# Nanobody replacements against a general stress protein domain

The target is the general stress protein FMN-binding split barrel domain-containing protein from Phenylobacterium sp.

Target sequence: MTKASNNGEAVQKLLWGAIAERGAGMLSLTKSGLHAQPMLAIAERRCNRLWFVARRDSELAREIGDGGCCAFVYQDGDLMASISGALHLAEDRHRLARYWSAKVAAWAPEGPKDPRLTLLRMDCVDAEVWLAGFGLSKFVWEIAGPGGRPQPLLDLADRAHATLH

Starting nanobody, numbered sequentially along the chain: QVQLVESGGGLAKPGGSLRLSCVATGTTFSPIILGWYRQAPGKDRELVAEILLRRRTEYADSVKGRFTISRDDAKNAVYLQMSDLKSEDTAVYYCNINVVDRGGGDYGVDEYWGQGTRVTVSS

A model of the two together, with the target as the first chain:
Amino acid sequence: MTKASNNGEAVQKLLWGAIAERGAGMLSLTKSGLHAQPMLAIAERRCNRLWFVARRDSELAREIGDGGCCAFVYQDGDLMASISGALHLAEDRHRLARYWSAKVAAWAPEGPKDPRLTLLRMDCVDAEVWLAGFGLSKFVWEIAGPGGRPQPLLDLADRAHATLH
Amino acid sequence: QVQLVESGGGLAKPGGSLRLSCVATGTTFSPIILGWYRQAPGKDRELVAEILLRRRTEYADSVKGRFTISRDDAKNAVYLQMSDLKSEDTAVYYCNINVVDRGGGDYGVDEYWGQGTRVTVSS
Repeated sequence: MTKASNNGEAVQKLLWGAIAERGAGMLSLTKSGLHAQPMLAIAERRCNRLWFVARRDSELAREIGDGGCCAFVYQDGDLMASISGALHLAEDRHRLARYWSAKVAAWAPEGPKDPRLTLLRMDCVDAEVWLAGFGLSKFVWEIAGPGGRPQPLLDLADRAHATLH
Repeated sequence: QVQLVESGGGLAKPGGSLRLSCVATGTTFSPIILGWYRQAPGKDRELVAEILLRRRTEYADSVKGRFTISRDDAKNAVYLQMSDLKSEDTAVYYCNINVVDRGGGDYGVDEYWGQGTRVTVSS
């Protein structure tokens, strides 16, 4: 029998794969009174980033300022997640055009050339992931590592955290 | 503990078909990722096909349209139907599963590998 602990790779694969296929979730700023907003996440797994197309005149975009702590709450069937990070306005028309797809068009009927649209970039720091249909297993994943967090978390709720680095 | 038993490999001609089977035995079995990998001589092991949570499937580009992964939960089995076989499909094929570990008070994911079944495609 060949057995190995695989919390980090398995959980990351499930989360990033789910978001890449079905990226809808709720995005919030932690220091804002604004309710979480429905957004379609575009996954850039290699850089641990999520991208969102938004109107620059939206309340969310106006409240970001020079950047802000944020959370993206996600559910797809038995997979539930809360991803924490930092949210920034990212004026990048080339990237917006490159990311444009049928999925994005459904969320942004203005079209890719409308000057009212901009990108939001979320630099992901950590996540909590739950698998409800599997005994409500909880995994904690530190995304940014020591540079983004001063210490590995002491939460001993699951072994995924130890293997995600 | 979980044991994986692979079968269905062997010799095939180009254009032929084979069906690989992997049966898991042991205690209660709750996989979150099931898949097939392959390793040709002198090459790194590569993903062939997998089923992620809720039946999402992924395939290597080289096998799309030719191979199909499926599962049978009643038999604790995962299958790989291989069609239109090519010489580059020659490899040892390994079953791989990831299972939520519900032992004690700890939560985690355990990865299991089968022993492998050889597929040879030759003209």

Every structure here, and every gain, loss or unchanged result, is computed rather than measured.

## CDR1, CDR2 and the target helix

Trial 1 makes the binder replacements Ile32Thr/Ile33Val/Leu52Phe, and predicted affinity falls sharply. In the starting binder, Ile32 sits against target Leu14, Leu131 and Phe134, while Ile33 and Leu52 cover the helix around target Lys13 and Leu14. The variant has no reliably modelled position on the target. Trimming two nonpolar side chains, making one more polar, and enlarging a third plausibly spoils the fit.

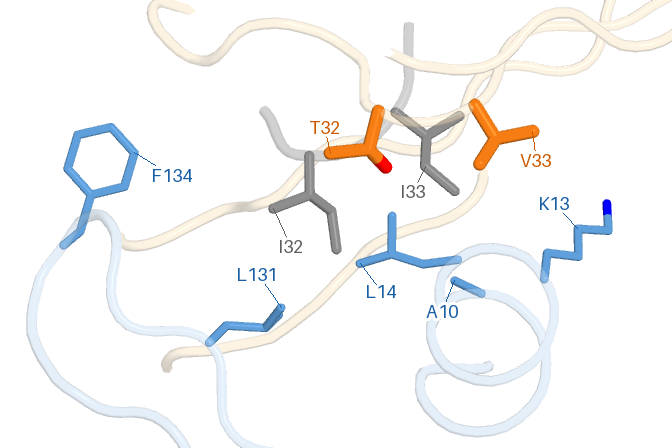
Ile33Val and Ile32Thr near target Ala10, Lys13, Leu14, Leu131 and Phe134, with old side chains gray, new ones orange and target residues blue. In every panel, a dashed line is a polar contact in that particular model; only those that persist from model to model count as bonds in the text.

Trial 2, Ile32Trp/Leu52Tyr/Arg54Ser, gives a large predicted loss against the starting design. Binder Arg54 only grazes target Asp78, whereas Ile32 and Leu52 both rest on target Leu14. The aromatic rings may be too bulky there, but the complex is too uncertain to show it.

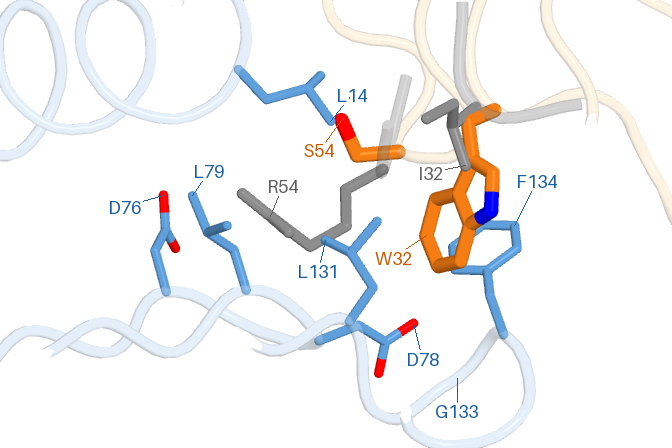
Ile32Trp and Arg54Ser, laid onto the earlier design's pose, near target Leu14, Asp78, Leu131 and Phe134.

## Charged contacts and the target's N-terminal stretch

Trial 3 introduces Arg56Ile/Asp101Arg/Val109Ile, and predicted affinity rises. Binder Ile56 gives up the arginine's salt bridges to target Glu21 and Asp76 but still lies against target Ala18 and Glu21. Binder Ile109 keeps the backbone hydrogen bonds to target Asn6 and Asn7, and its extra carbon may better fill the space by target Ala10 and Phe139. Binder Leu53 shifts from target Phe134 to Leu79.

Binder Arg101 looks unfavorable, since it loses the aspartate's salt bridge to target Arg159 and approaches the positive target Lys3. No replacement can be credited alone, and all three carry forward in the best design so far.

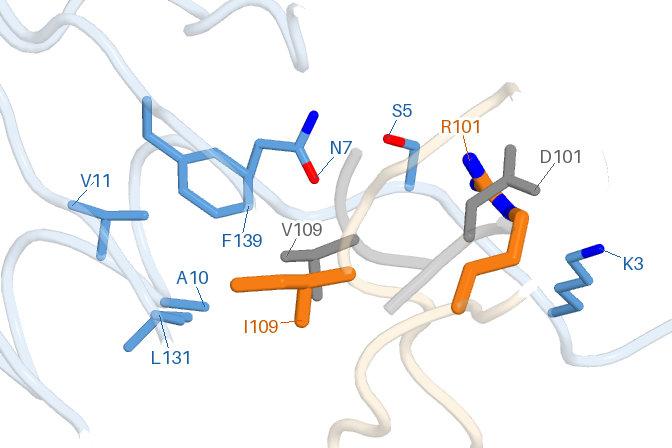
Val109Ile and Asp101Arg with target Lys3, Asn7, Ala10 and Phe139.

With Glu50Arg/Glu58Gln/Arg101Lys in trial 4, predicted affinity is much lower. Binder Glu50 forms a salt bridge with target Lys13, and arginine abandons it to sit near the like charge of target Arg45. The hydrogen bonds from binder Tyr37 to target Lys13 and from binder Asn98 to target Asn6 also disappear. Contacts at positions 58 and 101 stay as they were, making the charge reversal the likeliest cause.

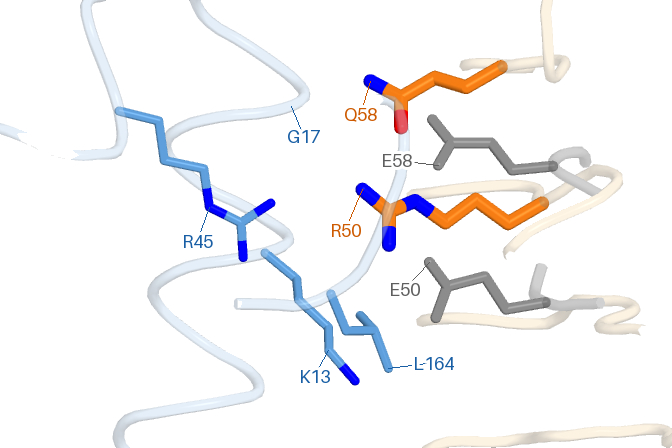
Glu50Arg and Glu58Gln beside target Lys13, Gly17 and Arg45.

Trial 5, Ile33Met/Leu52Asn/Glu111Tyr, brings a large predicted loss. In the best design so far, Ile33 and Leu52 both touch target Lys13, and binder Glu111 pairs its backbone with target Ala4. The variant cannot be placed with confidence. A flexible methionine and a polar asparagine may suit the lysine's hydrocarbon stem less well, while tyrosine could in principle keep the backbone bond.

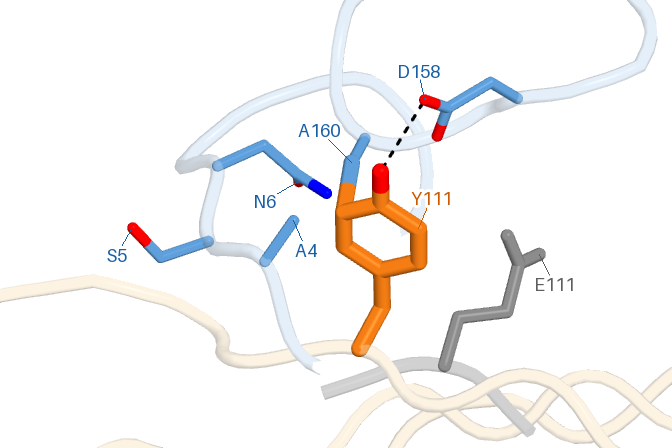
Glu111Tyr near target Ala4, Ser5 and Asn6.

Trial 6 combines Leu52Phe/Asn98Arg/Tyr112His, and predicted affinity falls steeply. The original binder residues contact target Lys13, Asn6 and Lys3, respectively. Arginine is probably too long to reproduce the hydrogen bond of binder Asn98, and it adds positive charge near a lysine-bearing surface. There is no dependable model of the variant to check this against.

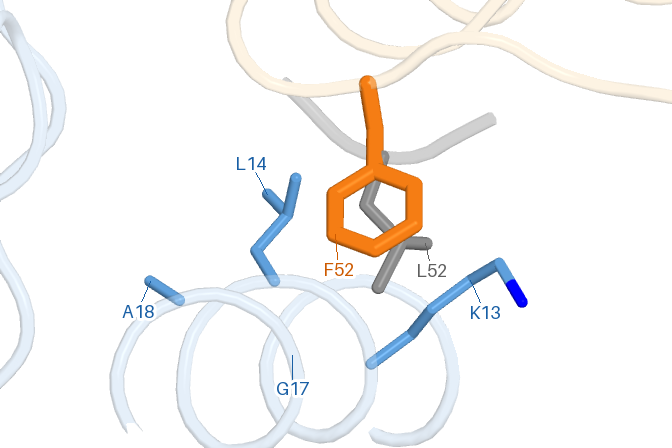
Leu52Phe beside target Lys13, Leu14, Gly17 and Ala18.

## The helix face and the strand beside CDR3

For Ile33Met/Leu53Ile/Tyr107Val in trial 7, the result is a large predicted loss. Beforehand, binder Ile33 and Leu53 share target Leu14, and binder Tyr107 lies against target Ser137 while hydrogen bonding to target Arg159. A valine side chain cannot make that bond, and the other replacements reshape the surface facing the helix. The new arrangement is unresolved, so the cause stays open.

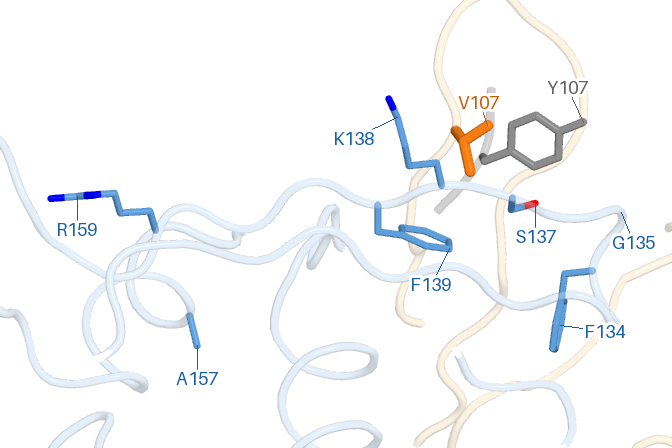
Tyr107Val with target Phe134, Ser137, Phe139 and Arg159.

Trial 8, Leu52Gly/Gly103Asp/Gly108Asn, leaves predicted affinity far lower. Glycine at 52 removes the side chain that rests on target Lys13. Binder Gly103 has no consistent contact and Gly108 only brushes target Asn7 and Phe139, though replacing them could alter how CDR3 bends. No trustworthy pose emerges to separate these effects.

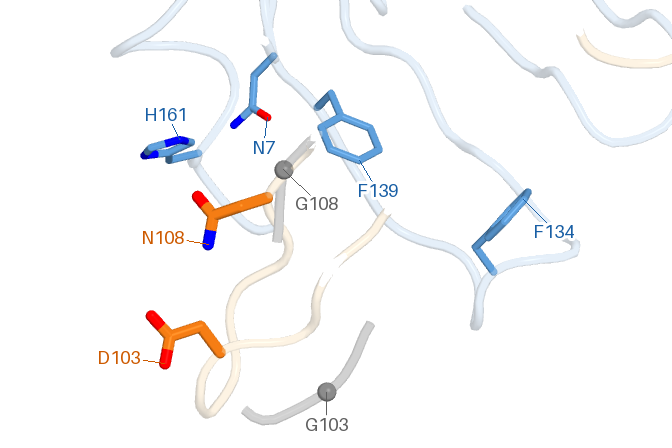
Gly108Asn and Gly103Asp near target Asn7, Phe134 and Phe139.

Trial 9 makes Ile56Arg/Tyr107Asp/Gly108Val, and predicted affinity falls. Binder Arg56 recovers its salt bridges to target Glu21 and Asp76. Binder Asp107 exchanges the hydrogen bond with target Arg159 for one with target Ser137, and binder Val108 stays marginal. These reasonable-looking contacts do not explain the loss, although this trial and trial 3 both favor the design carrying Ile56.

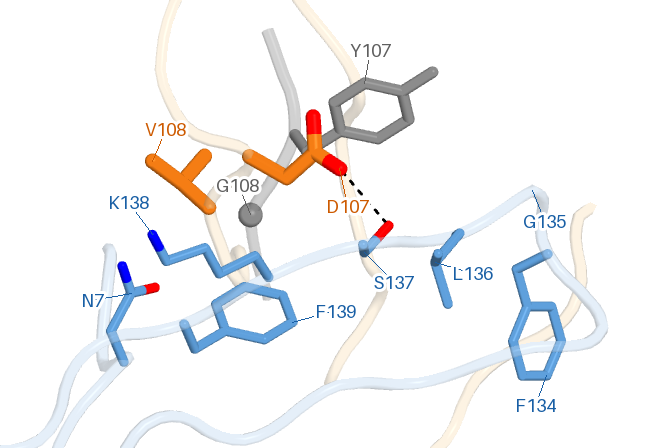
Tyr107Asp and Gly108Val beside target Asn7, Ser137 and Phe139.

In trial 10, Leu53Gln/Ile56His/Asp110Asn produces a large predicted loss. Binder Leu53, against target Leu14 and Leu79, and binder Ile56, against target Ala18 and Glu21, both become more polar. Neutralizing binder Asp110 also removes the charge that pairs with target Lys3. Any of these could matter, and the variant's placement is too uncertain to say which.

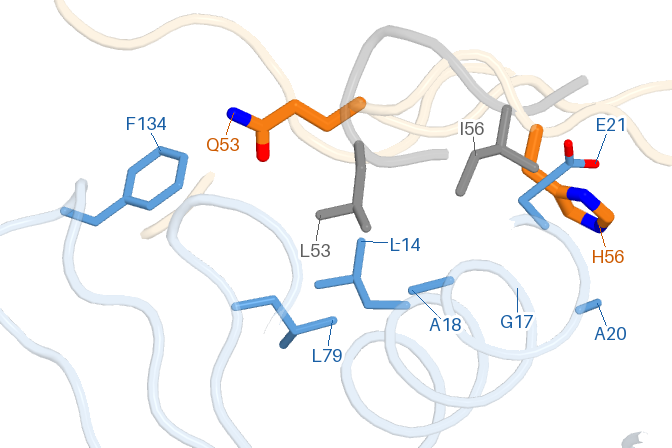
Ile56His and Leu53Gln with target Leu14, Ala18, Glu21 and Leu79.

Trial 11 is Asn98Gln/Ile109Ala/Glu111Met, and predicted affinity is much lower. The backbone pairing of binder positions 109 and 111 with target Asn6 and Ala4 survives. However, binder Ala109 no longer reaches target Ala10 and Phe139 or bonds to target Asn7, and the longer binder Gln98 loses the hydrogen bond to target Asn6. Backbone pairing apparently needs well-fitted side chains around it.

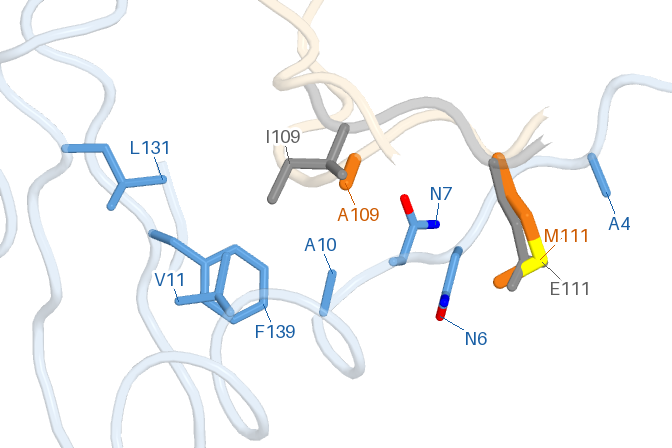
Ile109Ala and Glu111Met near target Ala4, Asn6, Ala10 and Phe139.

Trial 12, Glu50Leu/Leu52Phe/Arg102Tyr, results in a large predicted loss. Binder Arg102 hardly meets target Phe134, but the other two positions both engage target Lys13. Leucine cannot form the salt bridge, and phenylalanine may fit the helix poorly. This is an inference from the old contacts, as the new complex is not reliably modelled.

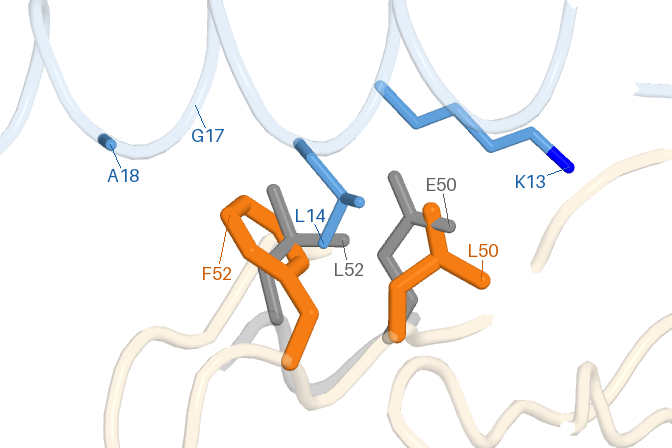
Leu52Phe and Glu50Leu beside target Lys13, Leu14, Gly17 and Ala18.

## The rim and the patch around target Leu14

Trial 13 applies Arg55Asp/Tyr107Asp/Tyr112Trp to the trial 3 design and gives a predicted gain. Binder position 55 switches salt-bridge partners from target Asp76 to target Arg22, so this charge reversal finds an opposite charge. Binder Asp107 hydrogen bonds to target Ser137, as binder Arg102 now does, and the broader Trp112 covers target Met1 as well as Lys3.

Tyr107Asp also appears in the predicted loss of trial 9, so it does not decide the outcome alone. All three replacements join the best design so far.

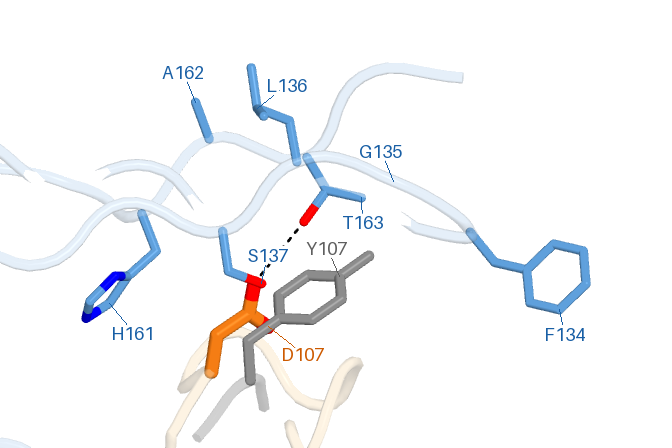
Tyr107Asp with target Phe134, Gly135, Leu136 and Ser137.

After Thr28Gly/Leu53Gly/Gly108Val in trial 14, predicted affinity is about the same. Binder positions 28 and 108 make little contact either way. Removing the side chain of binder Leu53 gives up its packing against target Leu14 and Leu79, which suggests that this contact is dispensable or offset by the other replacements. The variant is not kept.

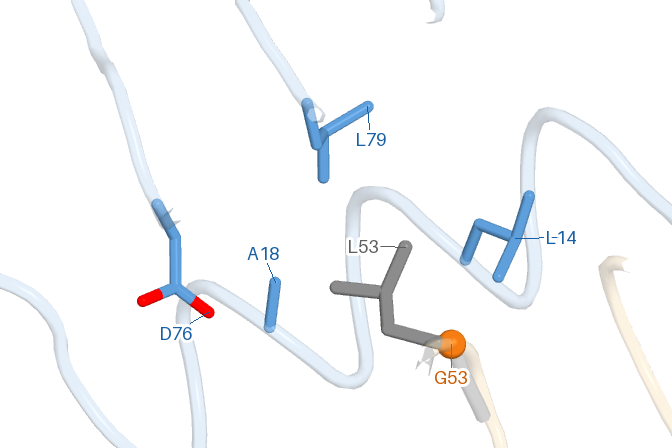
Leu53Gly near target Leu14, Ala18, Asp76 and Leu79.

Trial 15, Thr28Gly/Phe29Gly/Trp112Tyr, leaves predicted affinity essentially unchanged. Neither CDR1 position holds a lasting contact, and binder Tyr112 here reaches target Met1 and Lys3 just as tryptophan does. Either ring therefore seems adequate. Binder Ile32 and Leu53 shift their packing toward target Phe134, and the trial 13 design remains the best so far.

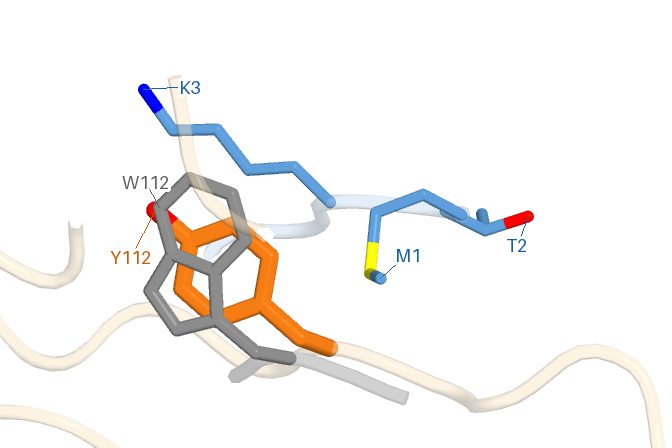
Trp112Tyr beside target Met1, Thr2 and Lys3.

Trial 16 makes Thr28Gly/Ile32Val/Gly108Val, and predicted affinity is higher. Binder Val32 keeps the contact with target Leu14, while Gly28 and Val108 only skim the target. Elsewhere, binder Arg54 gains a salt bridge with target Asp78 and binder Val100 meets target Phe139, although binder Tyr37 loses its hydrogen bond to target Lys13.

The smaller valine may let the loops settle differently. Trial 14 shares the other two replacements but also removes Leu53, so Ile32Val is not isolated. All three carry forward.

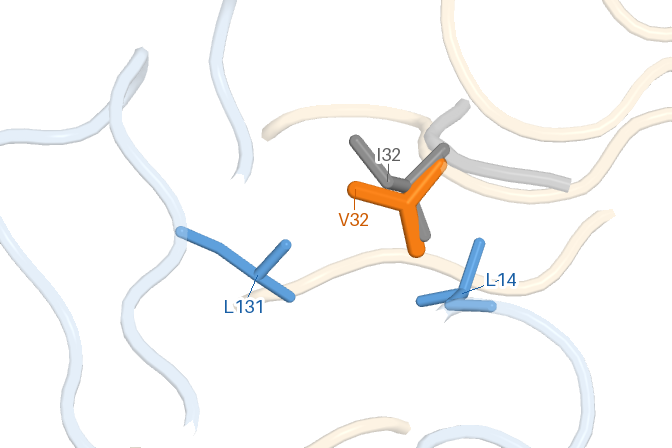
Ile32Val with target Leu14 and Leu131.

With Val32Asn/Asp107Thr/Val108Tyr in trial 17, predicted affinity falls sharply. Binder Asn32 still touches target Leu14, but a polar amide is probably a poor partner for leucine. Binder Thr107 stays against target Ser137 without the hydrogen bond, binder Tyr108 adds bulk with little contact, and binder Val100 leaves target Phe139. These replacements are dropped.

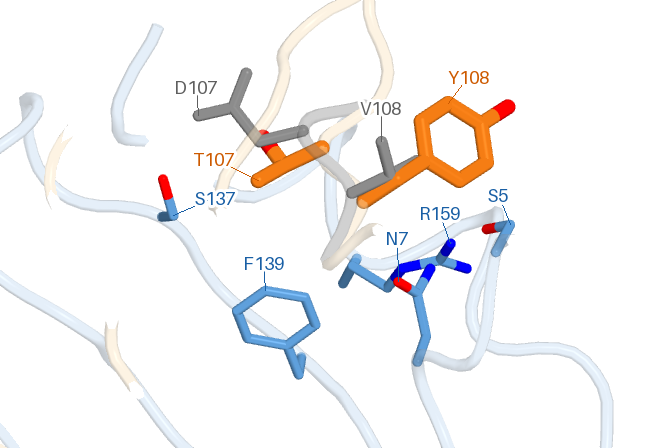
Asp107Thr and Val108Tyr, with the old binder laid onto the new pose, near target Ser5, Asn7, Ser137 and Phe139.

## The whole interface

The best design overall comes from trial 16, with a confidently modelled interface and a large predicted gain over the start. It carries Thr28Gly/Ile32Val/Arg55Asp/Arg56Ile/Asp101Arg/Tyr107Asp/Gly108Val/Val109Ile/Tyr112Trp.

Final sequence: QVQLVESGGGLAKPGGSLRLSCVATGTGFSPVILGWYRQAPGKDRELVAEILLRDITEYADSVKGRFTISRDDAKNAVYLQMSDLKSEDTAVYYCNINVVRRGGGDDVIDEWWGQGTRVTVSS

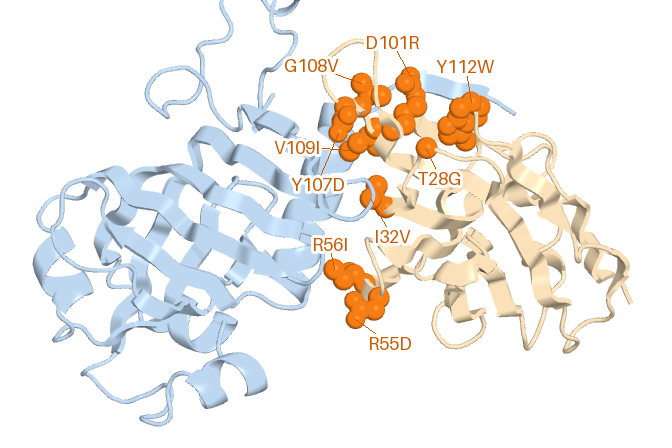
The whole final complex, with the target pale blue, the binder pale orange and side chains that differ from the start as orange spheres.

Because the replacements come in groups, preferences at single positions are inferences. On the target helix, the predictions favor branched aliphatic binder residues: Val or Ile at 32 against target Leu14, Ile33 and Leu52 around target Lys13, and Ile56 against target Ala18 and Glu21. They also favor matched charges, with binder Glu50, Arg54 and Asp55 facing target Lys13, Asp78 and Arg22, respectively.

In CDR3, the favored binder keeps Asn98 for target Asn6 and uses Ile109 to combine backbone hydrogen bonds with packing against target Ala10 and Phe139. It has a hydrogen-bonding residue at 107, such as Asp facing target Ser137, and Trp or Tyr at 112 beside the target's N-terminus. Binder positions 28, 29 and 53 appear to tolerate glycine.

The predictions argue against polar or bulky residues at binder position 32, removing the negative charge at 50, lengthening 98 or shrinking 109 to alanine. Every variant that replaces Ile33 or Leu52 shows a large predicted loss, so the predictions favor keeping both.